The starting design was a 77-residue, three-helix minibinder modelled against TrmK, the tRNA (adenine(22)-N(1))-methyltransferase of Dolosigranulum savutiense. All structures and binding effects described here were computed, and none was measured.

Target sequence: MKLSKRLWAVAQYVKKEARVADIGSDHAHLPIWLAREGNLAFAVAGEVVKGPYDNAVDEVKQADLSERIAVRLGDGLDVINRSDQIDTITICGMGGQLISDILQRGIASGRFKQTERLILQPNVGEAQLRAFLTSIHYEIVAEEILEDQEHIYEIIVAEPATEPVQLSIDEQVFGKFLMREKSAIFKKKWQAEHDKLDYILGQLDQARDDVTENVANIKEQQQHIKEMIQS

Starting binder sequence: EDDFVDFLIEKMEKLFKIFRELIEEDGSYRRDFRSLKRRYEEVEDNGDDDDSEDKALELFSEFIDLAFFFERRRRRR

This is the structural model for those sequences.
């Protein structure tokens, strides 16, 4: 079975013998691949909707992995039992605020122990997610940016911090590791983000109220993006 | 009257209609939609708060992010 480029990249950050909770599992493809490559100890594949749940059950059965991959219907981290001894949480293909909300509810319910390795692939809202991880005393230990079928994705890997964690505003927005490398894909993404701000400025031109400060802030963001990708 | 927050709410409401159509075609974004809807209702309910303009603009920017992401995934209708 072949993973998408995006999920294959996520899989490379999962440690050997991991006990993984894969939230919103996309047909359990990631857990199945991890089990077949011989290094997965156990996985929970979580789905919130019955259809995707049924599809994941069928995929795991067809792979003959029902004893190593538990497919569960539930919202976010509610699918995790303490007896699962999950040490790794993967959440992919969701917005960064939604990922943050899932993790926060998991803290409140005790389903997220804050000892687990996090491997996160937000579709949007990466800065909010980085800020959230800092707020829960998690350190970002790796980042990756890649293009898969004309979409650019970021992967954020985080672990419990042993020292105080602070991210500069630039590190929250651009990514500590991504901004140091400044790959061609990174520059392509931030050019697209700059152009997206032009769209927002166009919408604000339609406002009847005084939006001078809002416009100035957005233009300052655009200039900062230009400087980041030109340096 | 807070016309700027109302202006942003009107823009987000138009994007909501687009999102509903896209989710009916592809359910993978249903969770993000539910999260956005809850936060939209909070902005609408609390439009007179001291930081309501900043919250509304931030939420609008997130709506735009998702709209552009949806358009790329669909490869245009």
């Amino acid at each position: 079975m072949k993973l998408s480029k995006r999920l294959w990249a996520v899989a490379q950050y999962v440690k050997k013998e991991a006990r993984v909770a894969d939230i919103g599992s996309d047909h359990a493809h990631l857990p199945i691949w991890l089990a077949r490559e011989g290094n997965l100890a156990f996985a929970v594949a979580g789905e919130v909707v019955k259809g995707p749940y049924d599809n994941a059950v069928d995929e795991v059965k067809q792979a003959d992995l029902s004893e190593r991959i538990a497919v569960r219907l539930g919202d976010g981290l509610d699918v995790i039992n303490r007896s699962d001894q999950i040490d790794t949480i993967t959440i992919c293909g969701m917005g960064g605020q939604l990922i943050s909300d899932i993790l926060q509810r998991g803290i409140a319910s005790g389903r997220f122990k804050q000892t687990e390795r996090l491997i996160l692939q937000p579709n949007v809202g990466e800065a909010q997610l980085r800020a959230f991880l800092t707020s829960i005393h998690y350190e970002i230990v790796a980042e990756e940016i890649l293009e898969d079928q004309e979409h650019i994705y970021e992967i954020i890997v985080a672990e419990p911090a042993t020292e105080p964690v602070q991210l500069s505003i630039d590190e929250q927005v651009f990514g500590k590791f991504l901004m140091r490398e400044k790959s061609a894909i990174f520059k392509k993404k931030w050019q697209a983000e700059h152009d997206k701000l032009d769209y927002i400025l166009g919408q604000l031109d339609q406002a009847r109220d005084d939006v001078t400060e809002n416009v100035a802030n957005i233009k300052e963001q655009q200039q900062h993006i230009k400087e980041m990708i030109q340096s | 009257e807070d016309d700027f927050v109302d202006f942003l709410i009107e823009k987000m409401e138009k994007l909501f209609k687009i999102f509903r159509e896209l989710i009916e075609e592809d359910g993978s974004y249903r969770r993000d939609f539910r999260s956005l809807k809850r936060r939209y209702e909070e902005v609408e309910d609390n439009g007179d708060d001291d930081d309501s303009e900043d919250k509304a603009l931030e939420l609008f920017s997130e709506f735009i992010d998702l709209a552009f992401f949806f358009e790329r995934r669909r490869r245009r209708r």

On the binder's first helix, Phe4, Phe7 and Lys11 met the target between Gln203 and Asn214. The second helix lay against target Val48, Met94, Gln97 and Leu98. On the third, Ile64 and Phe68 rested on the target helix bearing Lys196 and Tyr199, Asp65 formed a salt bridge with that lysine, and Phe69 reached target Asn123, His151 and Tyr153. This design was the first baseline, the best design so far, from which a variant was made and against which it was judged.

## Variant 1: positions 11, 62 and 73

Lys11 to Tyr, Glu62 to Ala and Arg73 to His were predicted to impair binding severely. Lys11 had hydrogen-bonded to target Gln203 and Gln206, and Arg73 had engaged target His151. Both ends of the interface may have suffered, but the variant could not be placed reliably.

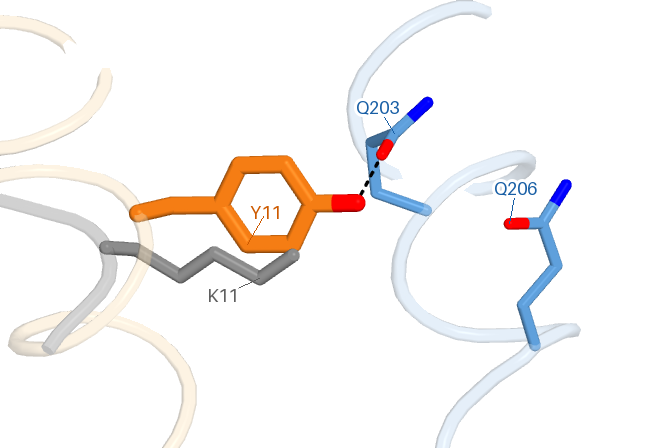
Lys11 to Tyr beside target Gln203 and Gln206, with the old side chain gray, the new one orange and target residues blue. Throughout, dashed lines are the polar contacts of just the one model drawn; some don't hold up in repeat predictions, and the text doesn't count them.

## Variant 2: positions 3, 4 and 62

With Asp3 to Glu, Phe4 to Ile and Glu62 to Leu, predicted binding was much weaker. Phe4 had occupied a largely nonpolar target patch including Leu204, Ala207 and Val211. Branched isoleucine may have fitted it poorly, though no dependable model emerged to show this.

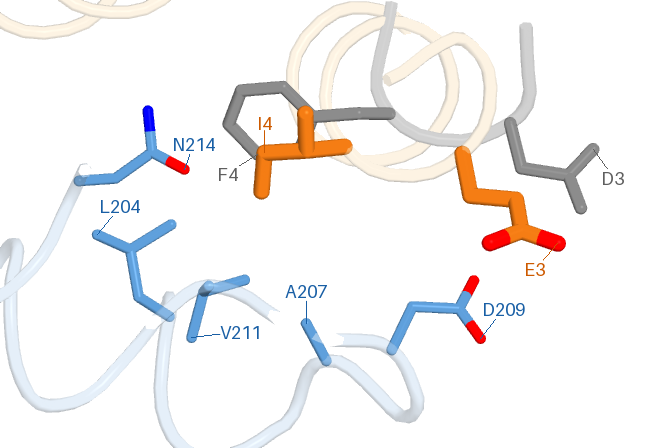
Phe4 to Ile and Asp3 to Glu near target Leu204, Asp209 and Val211.

## Variant 3: positions 3, 64 and 73

Asp3 to Asn, Ile64 to His and Arg73 to Ala came out behind in the prediction. Asparagine removed a negative charge near target Asp209, but polar histidine may have been ill suited to the surface Ile64 had covered on target Lys196, Tyr199 and Ile200. The new contacts were uncertain.

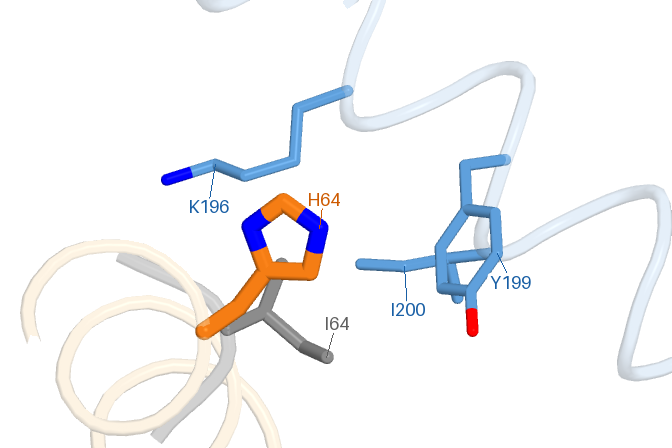
Ile64 to His beside target Lys196, Tyr199 and Ile200.

## Variant 4: positions 31, 62 and 72

Arg31 to Gln, Glu62 to Leu and Arg72 to His were predicted to diminish binding sharply. Arg31 had lain against target Val48 and Met94, and Arg72 against target His151, while Glu62 only grazed target Gln97. Without a trustworthy structure, the loss remained unexplained.

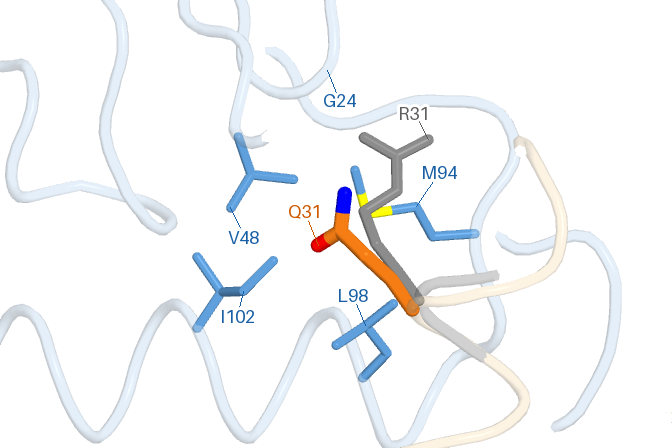
Arg31 to Gln near target Val48, Met94 and Leu98.

## Variant 5: positions 35, 57 and 72

Ser35 to Leu, Leu57 to Trp and Arg72 to Asp were predicted to improve binding, and all three entered the baseline. Leu35 touched target Gln97 as well as Leu98, which serine had already reached. Where Leu57 had met polar target Asn214, the larger tryptophan reached target Ile200 and Ile218. Asp72 stayed against target His151. Greater burial of nonpolar surface was a plausible cause, although no replacement was tested alone.

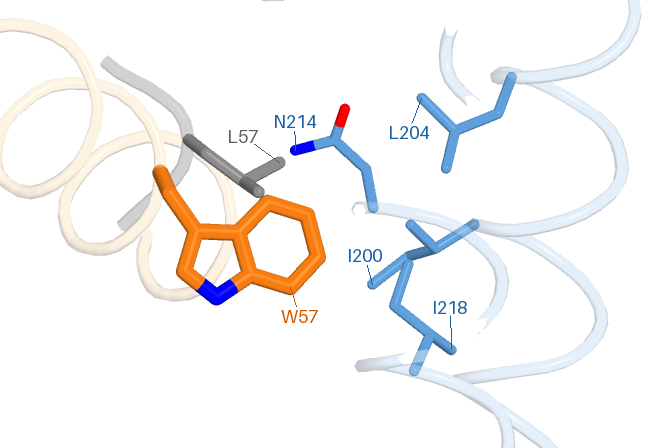
Leu57 to Trp among target Ile200, Leu204, Asn214 and Ile218.

## Variant 6: positions 7, 35 and 53

Phe7 to Leu, Leu35 to Glu and Glu53 to Ala came out far behind in the prediction. They shrank a ring lying along target Gln203 and Leu204, put a charge where leucine had met target Leu98, and removed a side chain hydrogen-bonded to target Asn214. Any of these could have mattered, and the binder's placement was unresolved.

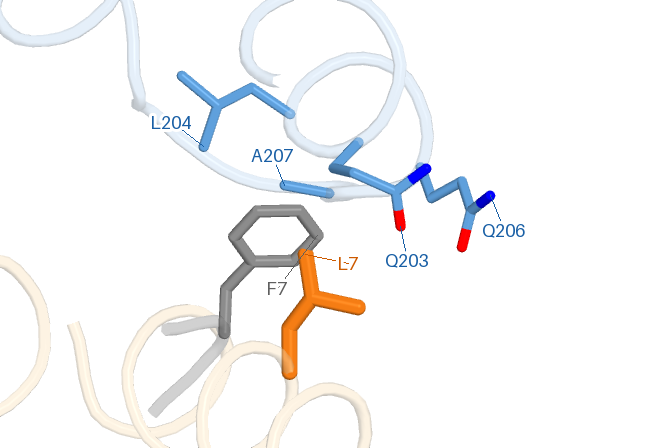
Phe7 to Leu beside target Gln203, Leu204, Gln206 and Ala207.

## Variant 7: positions 31 and 32

Arg31 to Lys with Asp32 to Ser left predicted binding much weaker. In the baseline, Arg31 formed a salt bridge with target Asp75, and Asp32 hydrogen-bonded to the backbone of target Gly95. Lysine preserved the charge, whereas serine may have been too short for the backbone bond, but no reliable model supported either as the cause.

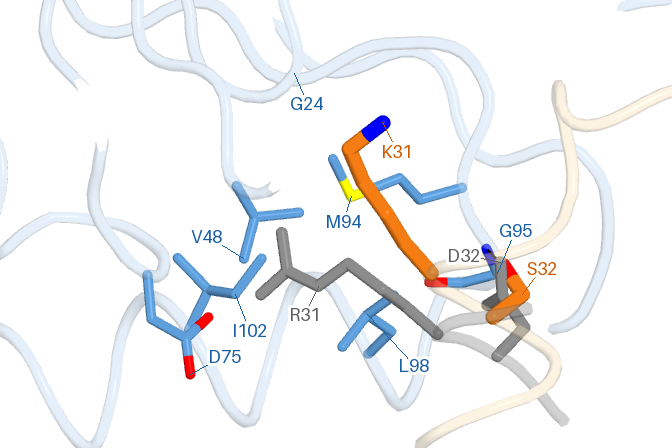
Arg31 to Lys and Asp32 to Ser near target Asp75, Gly95 and Leu98.

## Variant 8: positions 7, 39 and 76

Phe7 to Gln, Arg39 to Ser and Arg76 to Met were predicted to diminish binding. Gln7 kept target Leu204 and bonded to the backbone of target Asp205, but gave up the ring's other contacts. Ser39 scarcely reached target Gln97, and Met76 lost arginine's hydrogen bonds to target Gln149. The new bond apparently did not repay these losses.

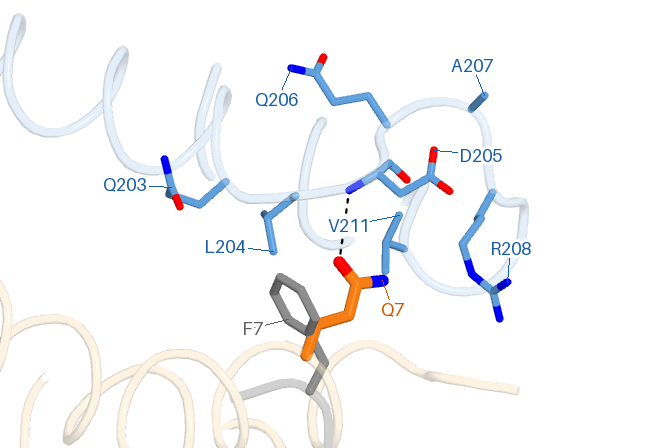
Phe7 to Gln near target Gln203, Leu204 and Asp205.

## Variant 9: positions 62, 64 and 69

After Glu62 to Thr, Ile64 to Trp and Phe69 to Val, predicted binding was weaker. Despite its bulk, Trp64 lost contact with target Ile200. Val69 touched target His151 instead of Asn123, and Thr62 remained peripheral. The third helix seemed to fit less well with its bulk redistributed.

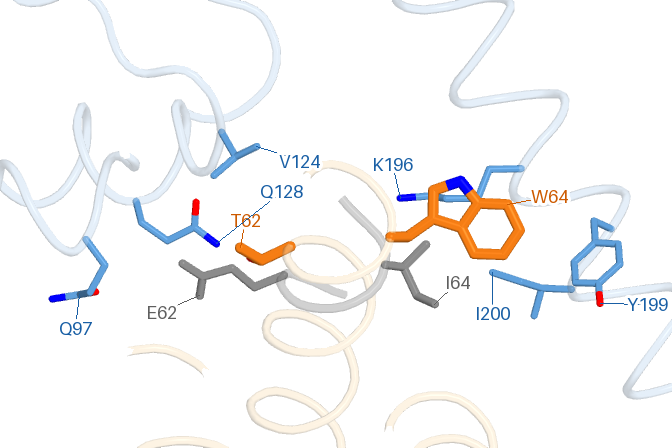
Ile64 to Trp and Glu62 to Thr near target Gln128, Lys196, Tyr199 and Ile200.

## Variant 10: positions 31, 61 and 62

Arg31 to Gln, Ser61 to Leu and Glu62 to Asn came out ahead in the prediction and were carried forward. Leu61 reached target Ile200, where serine had made no lasting contact, and Asn62 hydrogen-bonded to target Gln128. Gln31 stayed against target Val48 and Leu98, losing the salt bridge to target Asp75 but also a likely repulsion from target Arg105. The same glutamine had appeared in variant 4, showing how little a combined result says about one replacement.

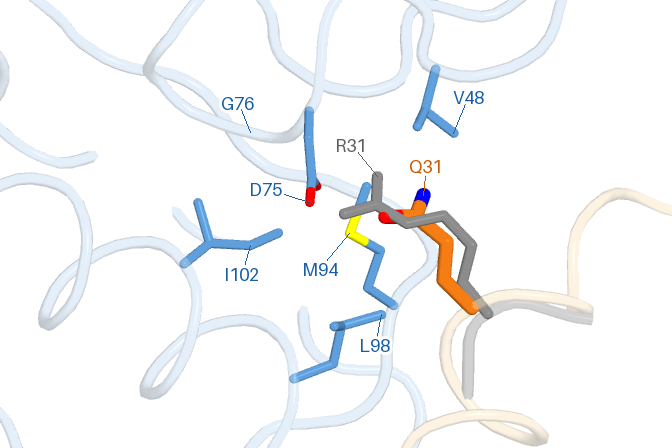
Arg31 to Gln beside target Val48, Asp75 and Leu98.

## Variant 11: positions 39, 50 and 64

Arg39 to Lys, Asp50 to Pro and Ile64 to Val left predicted binding about the same, so the baseline stood. Val64 kept isoleucine's contacts with target Lys196, Tyr199 and Ile200, suggesting that a smaller branched side chain sufficed. Lys39 lost a hydrogen bond to target Gln97, and Pro50 lay in a loop outside the interface.

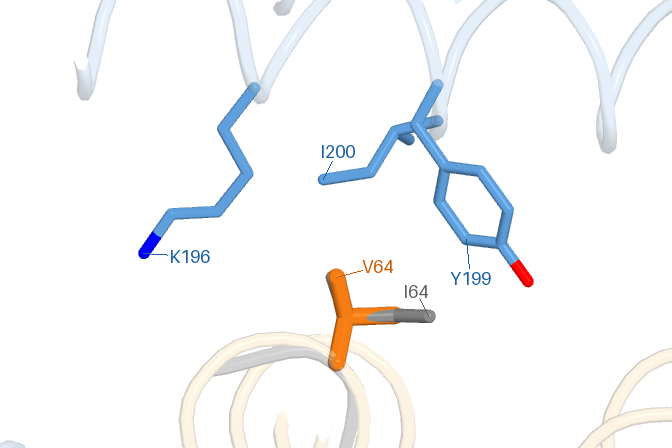
Ile64 to Val against target Lys196, Tyr199 and Ile200.

## Variant 12: positions 65 and 69

Asp65 to Ser and Phe69 to Met were predicted to impair binding greatly. Ser65 still touched target Val124 but lost the salt bridge to target Lys196, which also parted from binder Ile64. Met69 lost the ring's contact with target Tyr153. The aspartate may have held the lysine in place, a benefit outweighing its nearness to target Glu193.

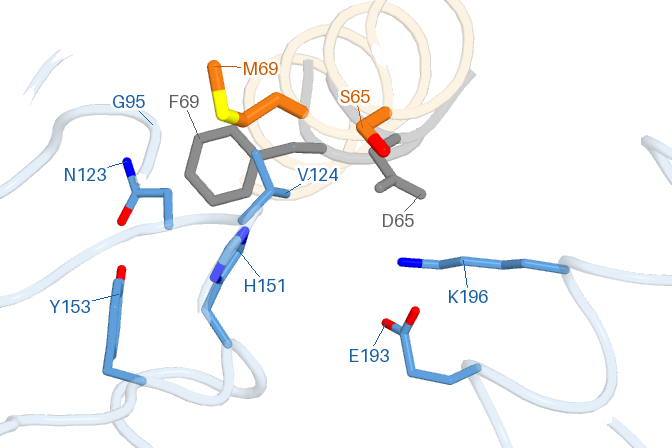
Phe69 to Met and Asp65 to Ser near target Val124, Tyr153 and Lys196.

## Variant 13: positions 29, 60 and 62

With Tyr29 to Phe, Phe60 to Arg and Asn62 to Ser, the design came out far behind in the prediction. Phe60 had rested on target Gln203, whereas arginine found no stable partner. Ser62 bonded to target Gln97 in place of Gln128, and Phe29 lost a marginal contact with target Asn123. Exchanging an interface ring for a charge was one plausible cost.

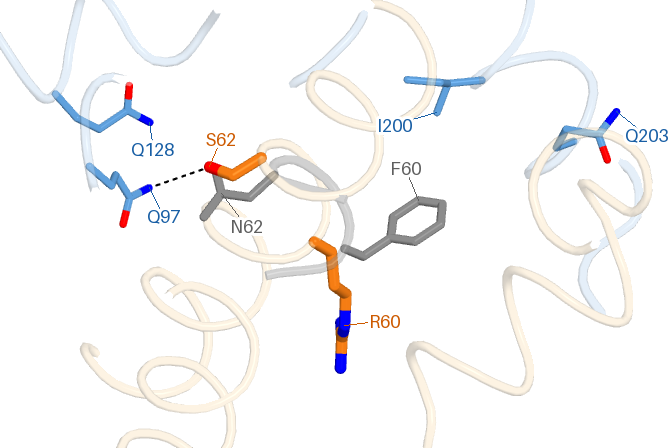
Asn62 to Ser and Phe60 to Arg near target Gln97, Gln128 and Gln203.

## Variant 14: positions 4, 27 and 64

Phe4 to Lys, Gly27 to Gln and Ile64 to Val came out roughly level in the prediction and were not kept. Lys4 left the nonpolar patch and hydrogen-bonded to target Asn214 and the backbone of target Asp210, perhaps an even trade. Val64 again kept its contacts, and Gln27 made none that lasted.

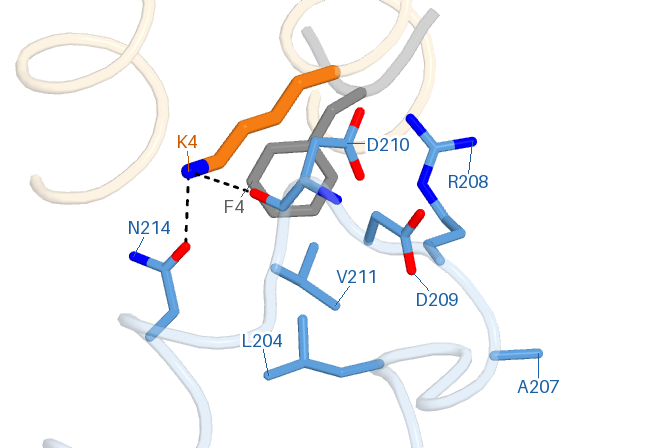
Phe4 to Lys near target Leu204, Asp210 and Asn214.

## Variant 15: positions 4 and 65

Phe4 to Tyr and Asp65 to His made predicted binding far weaker. Tyr4 gained a hydrogen bond to target Asn214 but left target Leu204 and Ala207. His65 lost the salt bridge, and binder Ile64 again separated from target Lys196. The parallel with variant 12 pointed toward Asp65, though neither variant isolated it.

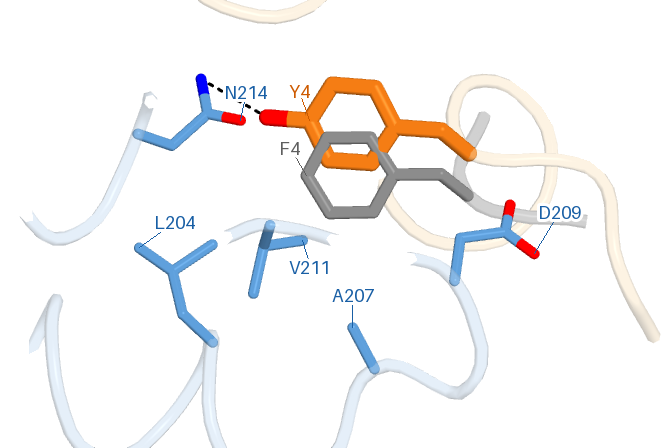
Phe4 to Tyr near target Asp209, Val211 and Asn214.

## Variant 16: positions 4 and 31

Phe4 to His and Gln31 to Val were predicted to diminish binding greatly. Histidine offered less nonpolar surface to target Leu204 and Val211 without lysine's reach. Valine, less suited to helices than glutamine, may have disturbed the contact with target Val48 and Leu98. The modelled complex was too uncertain to test either idea.

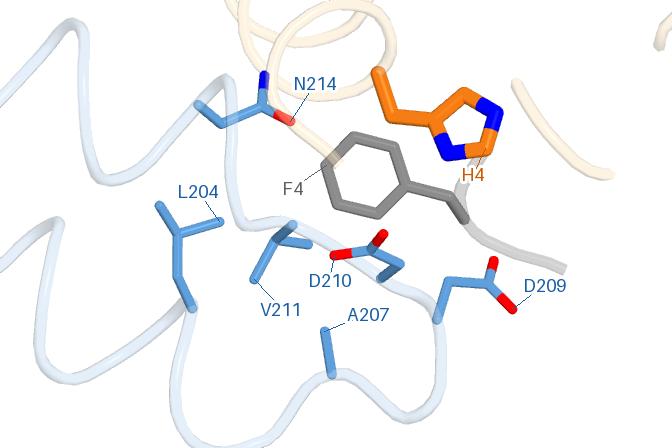
Phe4 to His, laid onto the earlier design's pose, near target Leu204, Asp209 and Val211.

## Variant 17: positions 4 and 34

Phe4 to Lys with Arg34 to Leu was predicted to boost binding, and the pair joined the baseline. Lys4 again bonded to target Asn214 and the Asp210 backbone. Binder Asp3 moved away from target Asp209 and gained a backbone hydrogen bond with target Arg208. Since Lys4 had brought no net gain in variant 14, Leu34 may have contributed, perhaps by stabilizing the binder. Neither residue at position 34 steadily touched the target, so direct contacts did not explain its role.

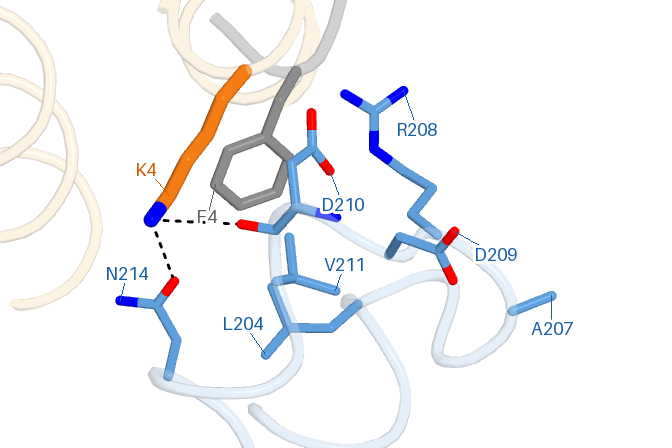
Phe4 to Lys beside target Arg208, Asp210 and Asn214.

## Variant 18: positions 12, 70 and 73

Met12 to Ala, Phe70 to Ala and Arg73 to Ile were predicted to impair binding. Ile73 lost arginine's contact with target His151. Met12 and Phe70 had no lasting target contacts, but trimming them may have loosened the binder's own fold.

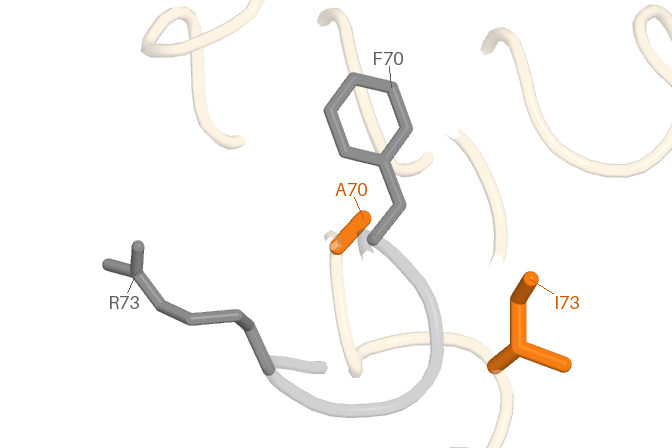
Arg73 to Ile and Phe70 to Ala, with the old binder laid onto the new pose and no target residue near enough to draw.

## The final design

Variant 17 was the best overall, with predicted binding far stronger than at the start and a confidently modelled interface. It carried Phe4 to Lys, Arg31 to Gln, Arg34 to Leu, Ser35 to Leu, Leu57 to Trp, Ser61 to Leu, Glu62 to Asn and Arg72 to Asp.

Final binder sequence: EDDKVDFLIEKMEKLFKIFRELIEEDGSYRQDFLLLKRRYEEVEDNGDDDDSEDKAWELFLNFIDLAFFFEDRRRRR

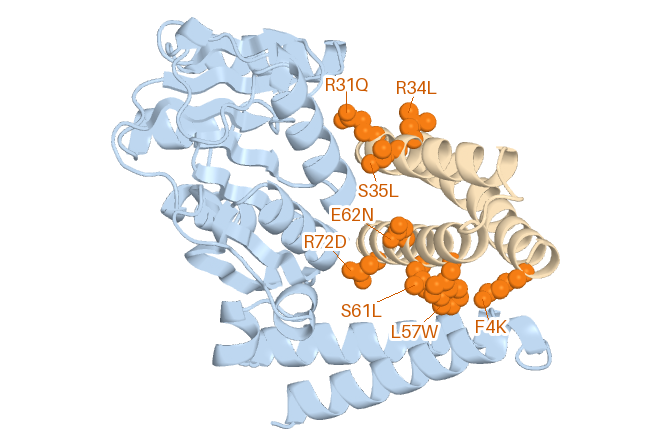
The final complex, with the target pale blue, the binder pale orange and side chains that differ from the start as orange spheres.

The predictions favored nonpolar cover for the target surface formed by Tyr199, Ile200, Leu204 and Ile218: tryptophan at binder position 57, leucine at 61 and isoleucine or valine at 64, flanked by Phe60 and Phe68. Phenylalanine at 7 and 69 and leucine at 35 extended this cover toward target Leu204, Tyr153 and Leu98, respectively.

Around it, they favored matched polar groups, notably binder Asp65 for target Lys196, Asp32 for the target Gly95 backbone and Asn62 for target Gln128. Binder position 4 accepted either phenylalanine for packing or lysine for hydrogen bonding.

The predictions disfavored variants that removed the acid at 32 or 65, put a charge at 35 or 60, placed histidine or tryptophan at 64, or gave up Phe7, Phe69 or Arg73. Because every variant combined replacements, each preference remained an inference.